Mutating a nanobody against a DUF7455 domain

The target is a DUF7455 domain-containing protein from an Actinomycetota bacterium.

Target sequence: MQEVTETEQEVTASSSQTAPLTAGDRCDSCGAQAYVRATLVFGELLFCLHHATLNKEALAANTLHWHDESDKLLAR

Starting nanobody, numbered sequentially along the chain: QVQLVESGGGLVQPGGRLRLSCAASGFVGDYYRMQWYRQSPGTERELVAAIFALDGTTDYGDSVKGRFTISRDNAKTTVYLEMNSLKPEDTATYYCSARQFRVDYWGRGTQVTVSS

Predicted complex (target, then binder):
Amino acid sequence: MQEVTETEQEVTASSSQTAPLTAGDRCDSCGAQAYVRATLVFGELLFCLHHATLNKEALAANTLHWHDESDKLLAR
Amino acid sequence: QVQLVESGGGLVQPGGRLRLSCAASGFVGDYYRMQWYRQSPGTERELVAAIFALDGTTDYGDSVKGRFTISRDNAKTTVYLEMNSLKPEDTATYYCSARQFRVDYWGRGTQVTVSS
Repeated sequence: MQEVTETEQEVTASSSQTAPLTAGDRCDSCGAQAYVRATLVFGELLFCLHHATLNKEALAANTLHWHDESDKLLAR
Repeated sequence: QVQLVESGGGLVQPGGRLRLSCAASGFVGDYYRMQWYRQSPGTERELVAAIFALDGTTDYGDSVKGRFTISRDNAKTTVYLEMNSLKPEDTATYYCSARQFRVDYWGRGTQVTVSS
């Protein structure tokens, strides 16, 4: 019995904005492992969860996409 | 066009202090990390200090922690490196550097010499 969940994820997986983050991706603020990619008009910033939370409001007006992988740590 | 201009280098005695300045222009908003690197002849450049302009988070190389302080002015156009308790091993060319959107920018460097 298989549920087709790939259809909804297909939309999110069609862009580099949703590419998975790896251990080599480092927070632009502190250098720790990044779990968030903020895509702006002019480029991208990467953040650990702490600095993502700290900077999210300040970035909101200029953010085209907010890719957050914390769901991977919380979800099974 | 991004430009970085360092100043404040010179000759100082051991135990002395200096303040380096980096005047920065051409960046998009506060979406950049400013850095000081240093290099002695025959060695690799090493990170001395960094500050992320948007949130003010700082980082320091282990050899300078407690002696050097990075800061920026209220207008966020100039970044400073306060160097205290200077040692002969701090002798190097100090470079202001910045990273914005995965592109690195470099100043031409300023010489710091710590000698009696």

Every structure and every effect on binding described here comes from computational prediction, and none has been measured.

The first candidate, Y31D/D55E, is predicted to bind far more weakly than the starting design, our initial baseline. The model cannot place it reliably. In the baseline, the binder's Tyr31 in CDR1 rests against the target's Leu40, Leu45 and Leu59 and hydrogen-bonds to Asn62, while its Asp55 in CDR2 hydrogen-bonds to the target's Ser29 and Asn55. A charge among leucines and an overlong acid could each be costly.

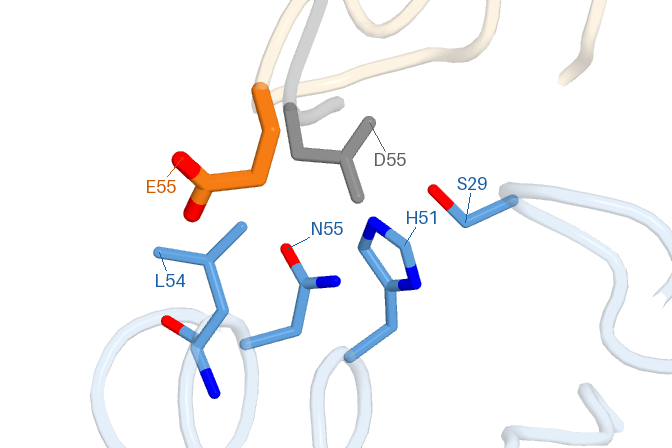
D55E overlaid on the earlier pose near target Ser29, His51, Leu54 and Asn55, with the old side chain gray, the new one orange and the target blue. In every panel, a dashed line is a polar contact in that particular model; the discussion ignores those that don't recur across predictions.

D55S on its own is computed to be strongly unfavorable, also with an uncertain pose. Besides making hydrogen bonds, the binder's Asp55 lies against the target's Leu54 and Asn55. Serine is shorter and uncharged, and probably cannot span the same partners.

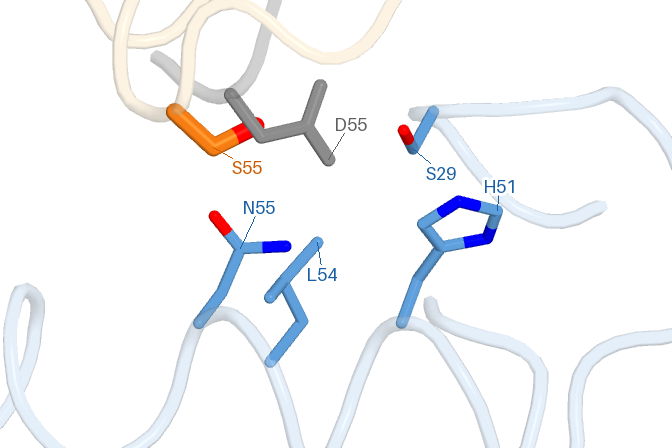
D55S beside target Ser29, His51, Leu54 and Asn55.

Y31W/R33G/T57V/F101Y underperforms badly in silico. No dependable complex emerges, so we can only consider what the old residues do. The binder's Arg33 hydrogen-bonds to the backbone of target Ser29, and its Thr57 to Ser29 and His51. Glycine and valine side chains cannot do this, although the two aromatic swaps may share the blame.

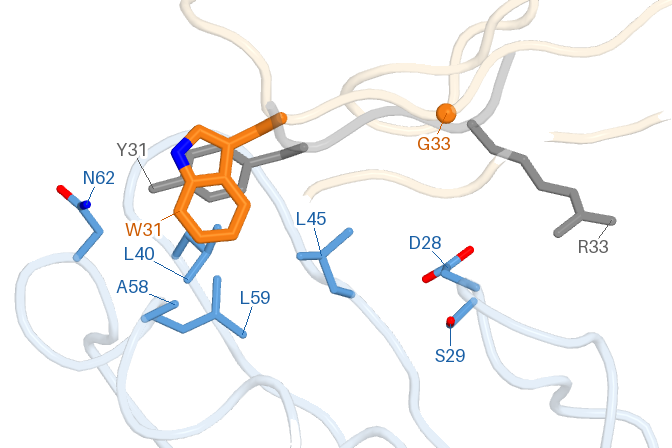
Y31W and R33G overlaid on the earlier pose, with target Asp28, Ser29, Leu40, Leu45, Leu59 and Asn62.

Y31L/R33Q/T57H/F101T is expected to be a much weaker binder, and its placement is unresolved. It removes the ring of Tyr31 and that of Phe101 in CDR3, which covers the target's Phe42, Gly43 and Leu45. Losing so much nonpolar surface is a plausible cause, but no mutation is isolated.

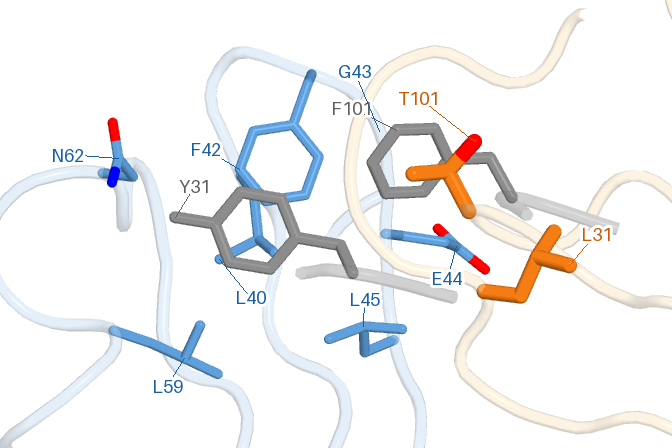
F101T and Y31L near target Leu40, Phe42, Gly43, Leu45 and Leu59.

Y32F is computed to be favorable and becomes the baseline. Neither tyrosine nor phenylalanine at this CDR1 position touches the target consistently, so the contacts do not explain the gain. Dropping the hydroxyl might change how the loop sits.

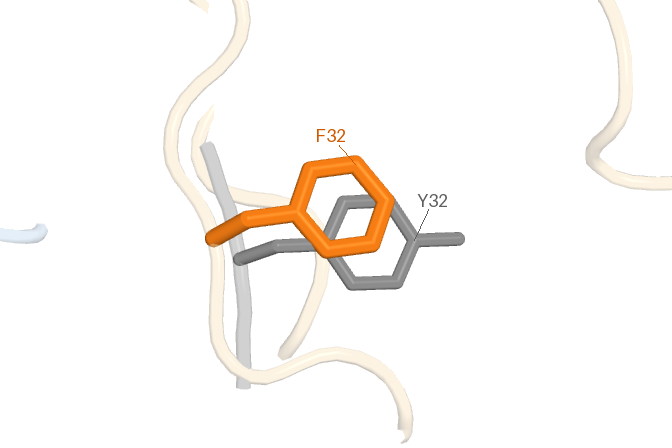
Y32F, with no target residue close enough to draw.

With F52W, the nanobody is predicted to bind much more weakly, and the model finds no convincing position for it. The binder's Phe52 in CDR2 fits against the target's Asp28, Ser29 and Phe47. The larger indole may be hard to accommodate with the surrounding residues as they are.

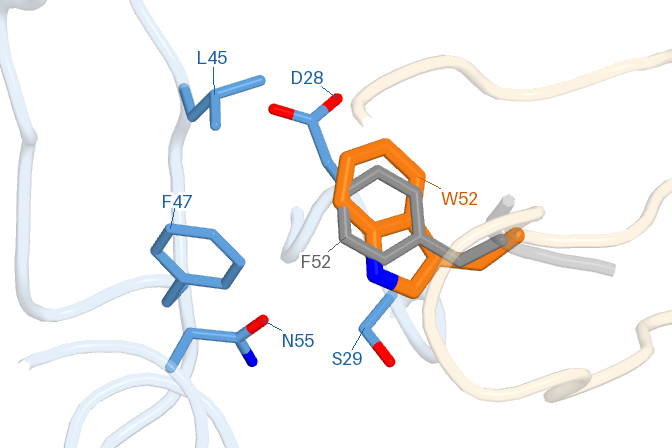
F52W near target Asp28, Ser29, Leu45, Phe47 and Asn55.

F52W/R102K also underperforms by a wide margin in silico. This time there is a pose to inspect. Trp52 keeps the old ring's partners, reaches target Leu45 and hydrogen-bonds to target Asn55, but the binder's Asp55 stops packing against the target's Leu54 and Asn55. In CDR3, Arg102 forms salt bridges with target Asp25 and Glu44, whereas lysine holds only Glu44. These losses may outweigh the additions.

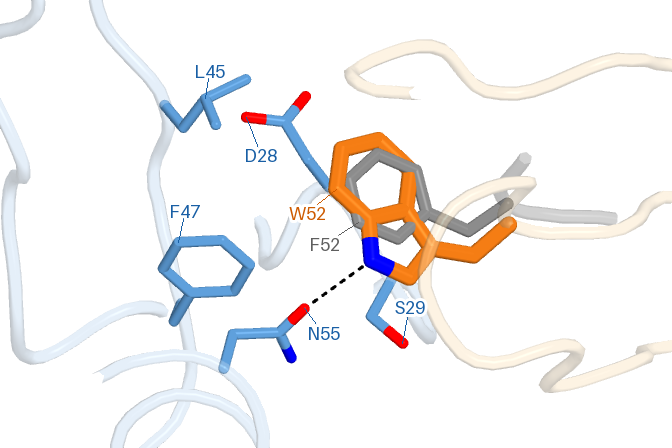
F52W in the F52W/R102K candidate, with target Asp28, Ser29, Leu45, Phe47 and Asn55.

D55S, now on the Y32F baseline, is computed to be unfavorable. The serine only grazes the target's Leu54 and Asn55 and makes none of the aspartate's hydrogen bonds. The bonds from the binder's Arg33 to the Ser29 backbone and from its Thr57 to His51 disappear too. Some packing is gained elsewhere, but aspartate appears to support a wider polar network in this pose.

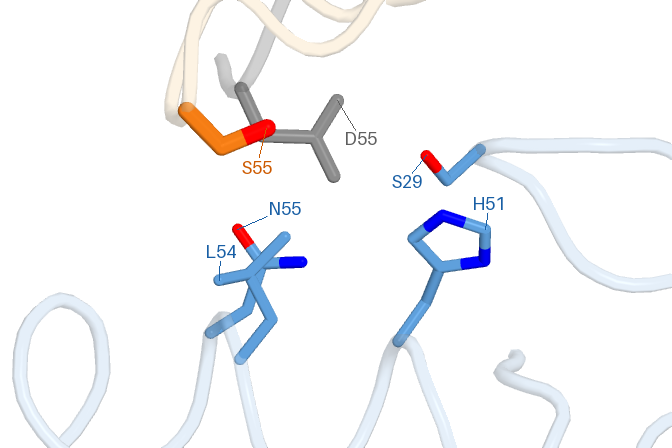
D55S on the Y32F background, near target Ser29, His51, Leu54 and Asn55.

V28W is expected to be a weaker binder. The binder's Val28 in CDR1 touches target Phe42, and tryptophan keeps that contact while extending to Leu40. More coverage of a hydrophobic patch sounds helpful, so the contacts leave this decline unexplained.

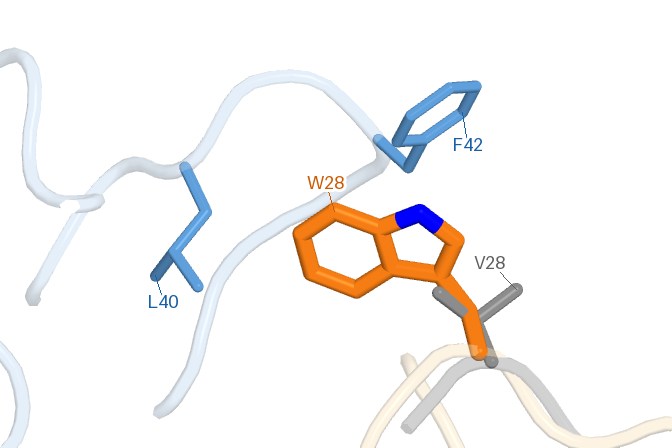
V28W next to target Leu40 and Phe42.

For T57R, the computed effect is strongly unfavorable. Like the binder's Thr57, arginine lies against the target's Cys30 and His51 and hydrogen-bonds to His51, but it gives up the contact with Ser29. That is a small change for so large a drop, and a long, charged side chain may simply fit poorly here.

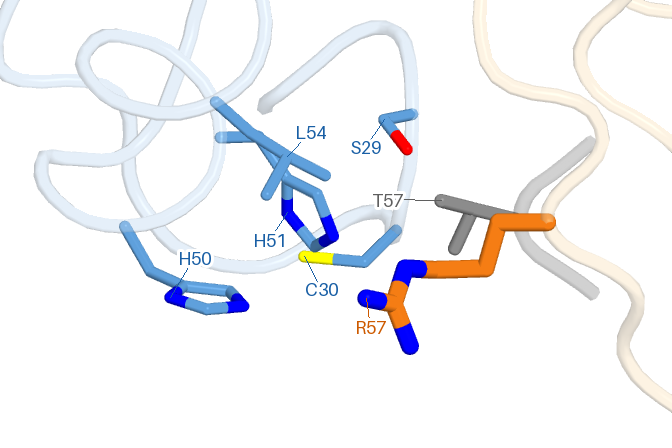
T57R near target Ser29, Cys30, His50, His51 and Leu54.

V28W/F52W/L54Q/D55S outperforms the baseline in silico and replaces it. The pose shifts. Trp52 now lies along the target's loop from Asp28 to Gly31 and hydrogen-bonds to the backbone of Cys27. The binder's Leu54, which touched target Leu59, gives way to a glutamine that hydrogen-bonds to target Ser29 and Asn55. Ser55 bonds to the Ser29 backbone, including through its own main chain, and touches Cys30.

In CDR1, Trp28 spans the target's Leu40, Phe42 and Leu59, while Tyr31 trades Leu40 and Asn62 for Phe47 and Asn55. The binder's Arg33 loses its bond to Ser29. V28W, F52W and D55S were each unfavorable alone on the same baseline, which suggests that their value depends on the new arrangement. L54Q has no solo test, so the credit belongs to the combination.

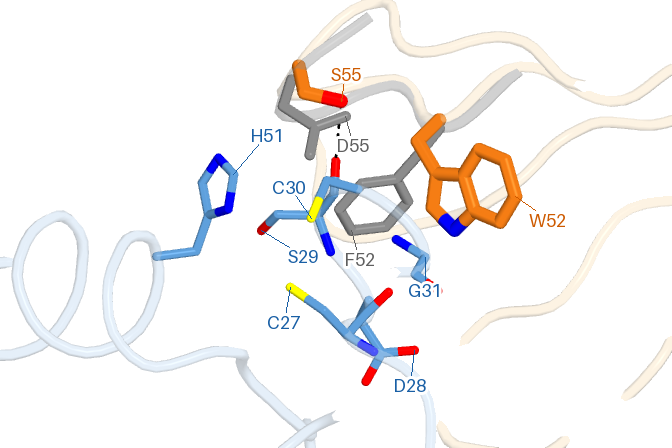
F52W and D55S, with the old binder overlaid on the new pose, beside target Cys27 to Gly31 and His51.

W28P/D30F/W52F/Q54L is predicted to bind far more weakly, with no trustworthy pose. Proline removes the large ring from the target's hydrophobic patch, while phenylalanine and leucine lack the side-chain hydrogen bonding of Trp52 and Gln54. The binder's Asp30 has no regular partner to lose. Which change matters most remains open.

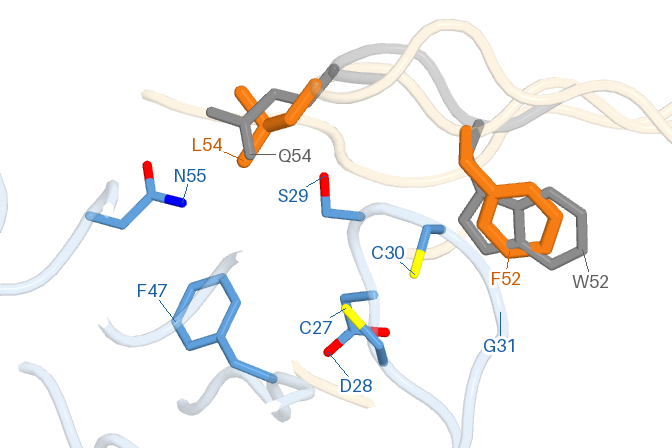
W52F and Q54L near target Cys27 to Gly31, Phe47 and Asn55.

W28F/A53L is expected to be a stronger binder, and both mutations carry forward into the baseline. Phe28 retains the target's Leu40, Phe42 and Leu59 and adds Leu45, so the smaller ring may nestle better. The binder's Phe32 gains a main-chain hydrogen bond with target Asp28, though Tyr31 loses its bond to target Asn55, and Trp52 and Arg102 shed some packing. Position 53 in CDR2 makes no lasting contact before or after, but an indirect contribution is possible.

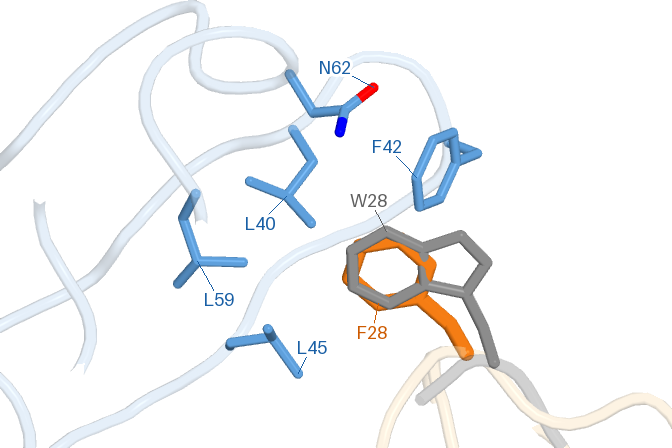
W28F among target Leu40, Phe42, Leu45, Leu59 and Asn62.

W52K/F101T is computed to be highly unfavorable, and the model cannot settle on a complex. The binder's Trp52 covers target Ser29, Cys30 and Gly31, and its Phe101 covers Leu40 and the stretch from Phe42 to Leu45. A flexible lysine and a small threonine are probably poor substitutes for these broad, flat surfaces.

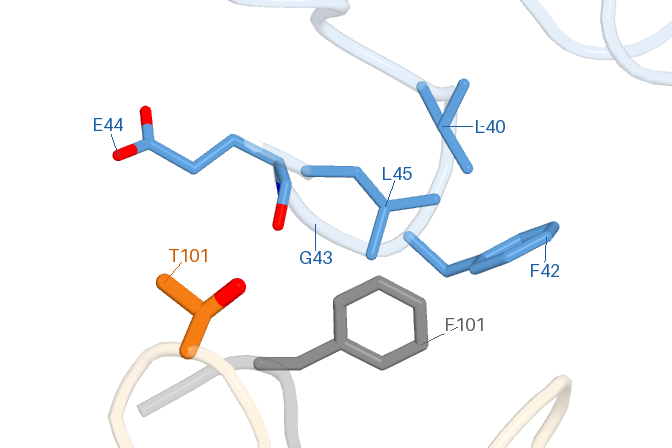
F101T overlaid on the earlier pose, with target Leu40 and Phe42 to Leu45.

Q54T underperforms sharply in silico. Threonine still touches and hydrogen-bonds to target Ser29, but the bond to target Asn55 is gone. This single mutation suggests that glutamine's reach matters, letting it link the target's loop to a helix.

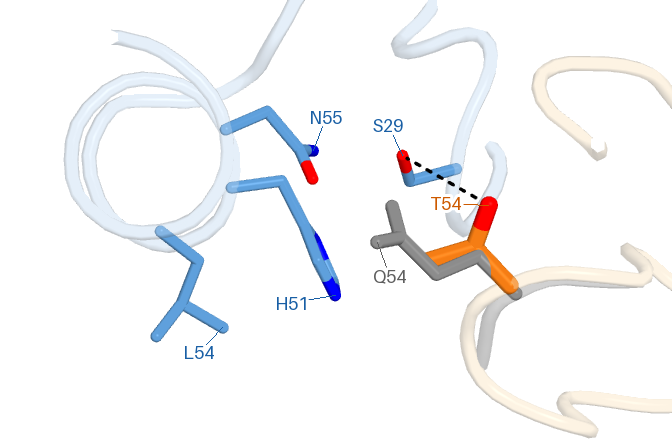
Q54T near target Ser29, His51, Leu54 and Asn55.

S55N is predicted to bind more weakly. The asparagine touches the target's Cys30 and His51 but loses the serine's hydrogen bonds to the Ser29 backbone. In this pose, a very small side chain seems to let the two main chains draw together.

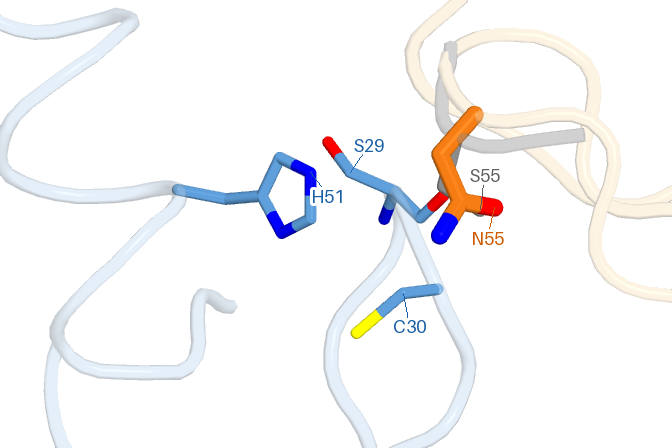
S55N beside target Ser29, Cys30 and His51.

F28Y/F32N/S55T/T57Y is expected to be a far weaker binder. Tyr28 gains a hydrogen bond to target Asn62 but leaves Leu45. Asn32 and Thr55 lose the backbone-to-backbone bonds with target Asp28 and Ser29, although Thr55 keeps another bond to Ser29. Position 57 only brushes Cys30 either way. The binder's Tyr31 regains its bond to target Asn55, while Arg102 comes near the target's like-charged Arg37. The new hydrogen bonds apparently do not offset the rest.

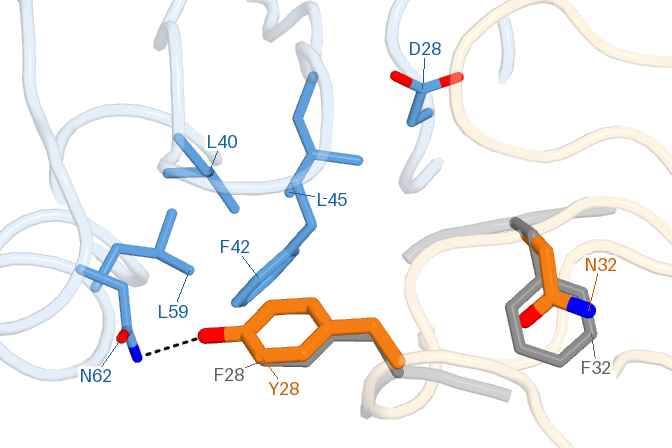
F28Y and F32N with target Asp28, Leu40, Phe42, Leu45, Leu59 and Asn62.

The computed effect of F28P/G29D/Y31F/W52Y is very unfavorable, and the binding mode is unclear. Proline takes away the ring of Phe28, and tyrosine offers less surface than Trp52. Tyr31, which sits against the target's Leu45, Phe47, Asn55 and Leu59, loses its hydroxyl. The binder's Gly29 has no stable contact, but replacing it could restrict the loop. These effects cannot be separated.

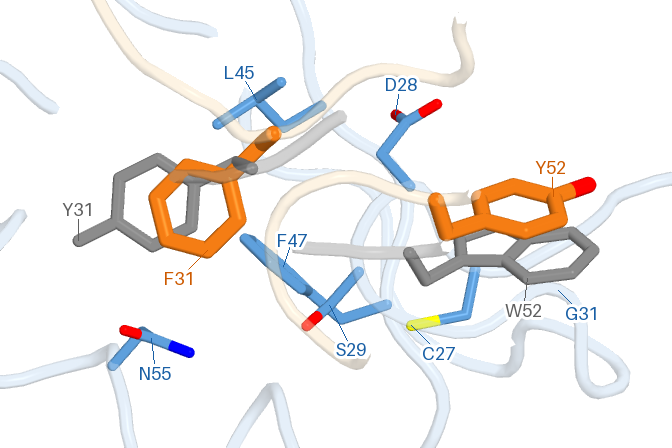
Y31F and W52Y near target Cys27, Asp28, Ser29, Gly31, Leu45, Phe47 and Asn55.

F32Y/W52F/Q54L/S55D, which restores the starting residues at these positions, is predicted to bind much more weakly. Tyr32 keeps the main-chain bond to target Asp28, and Phe52 still covers the target's loop. However, the binder's Leu54 and Asp55 merely touch Ser29 and Cys30, respectively, without the hydrogen bonds of Gln54 and Ser55. That loss is a likely contributor, and the aspartate that suited the original pose does not recover its old partners.

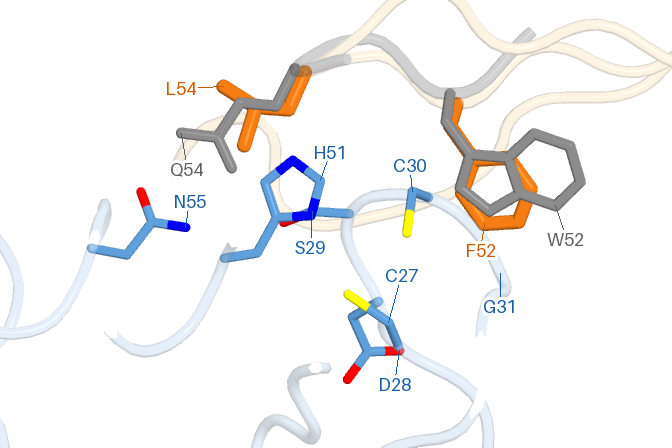
W52F and Q54L beside target Cys27 to Gly31, His51 and Asn55.

The best design overall is the baseline established by W28F/A53L. Relative to the start it carries V28F/Y32F/F52W/A53L/L54Q/D55S, and it is predicted to bind far more tightly, with a confidently modelled interface.

Final sequence: QVQLVESGGGLVQPGGRLRLSCAASGFFGDYFRMQWYRQSPGTERELVAAIWLQSGTTDYGDSVKGRFTISRDNAKTTVYLEMNSLKPEDTATYYCSARQFRVDYWGRGTQVTVSS

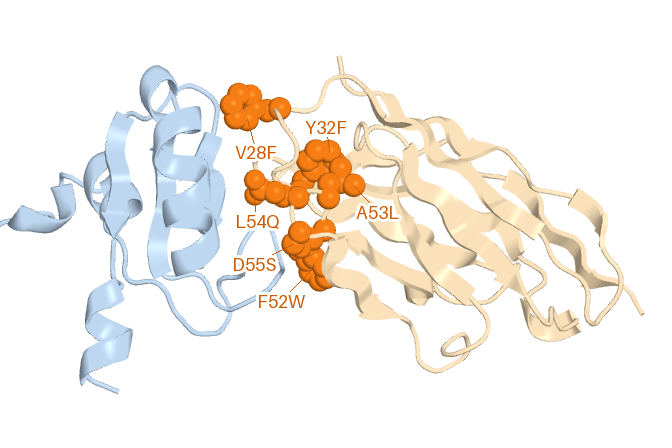
The final complex, with the target pale blue, the binder pale orange and side chains that differ from the start as orange spheres.

On this target, the predictions favor aromatic cover for the hydrophobic surface formed by Leu40, Phe42, Leu45, Phe47 and Leu59. The binder supplies it with Phe28, Tyr31 and Phe101, while Arg102 forms a salt bridge with the neighboring target Glu44. Every candidate that changes Tyr31 or Phe101 fares much worse, though always with other mutations present.

At the target's loop from Asp28 to Gly31, the predictions favor a close fit with hydrogen bonds. That means a broad Trp52 along the loop, a Gln54 long enough to join target Ser29 and Asn55, and a small Ser55 against the Ser29 backbone. Phenylalanine is preferred at binder position 32, whose contact with target Asp28 is through the main chain.

The predictions argue against shortening Gln54, enlarging Ser55 or stripping rings from the interface, and arginine at binder position 57 fares poorly in the original pose. They also favor treating Trp52, Gln54 and Ser55 as a set, since the tryptophan and serine are each computed to be unfavorable alone and appear in improved designs only alongside the other mutations and the shifted pose.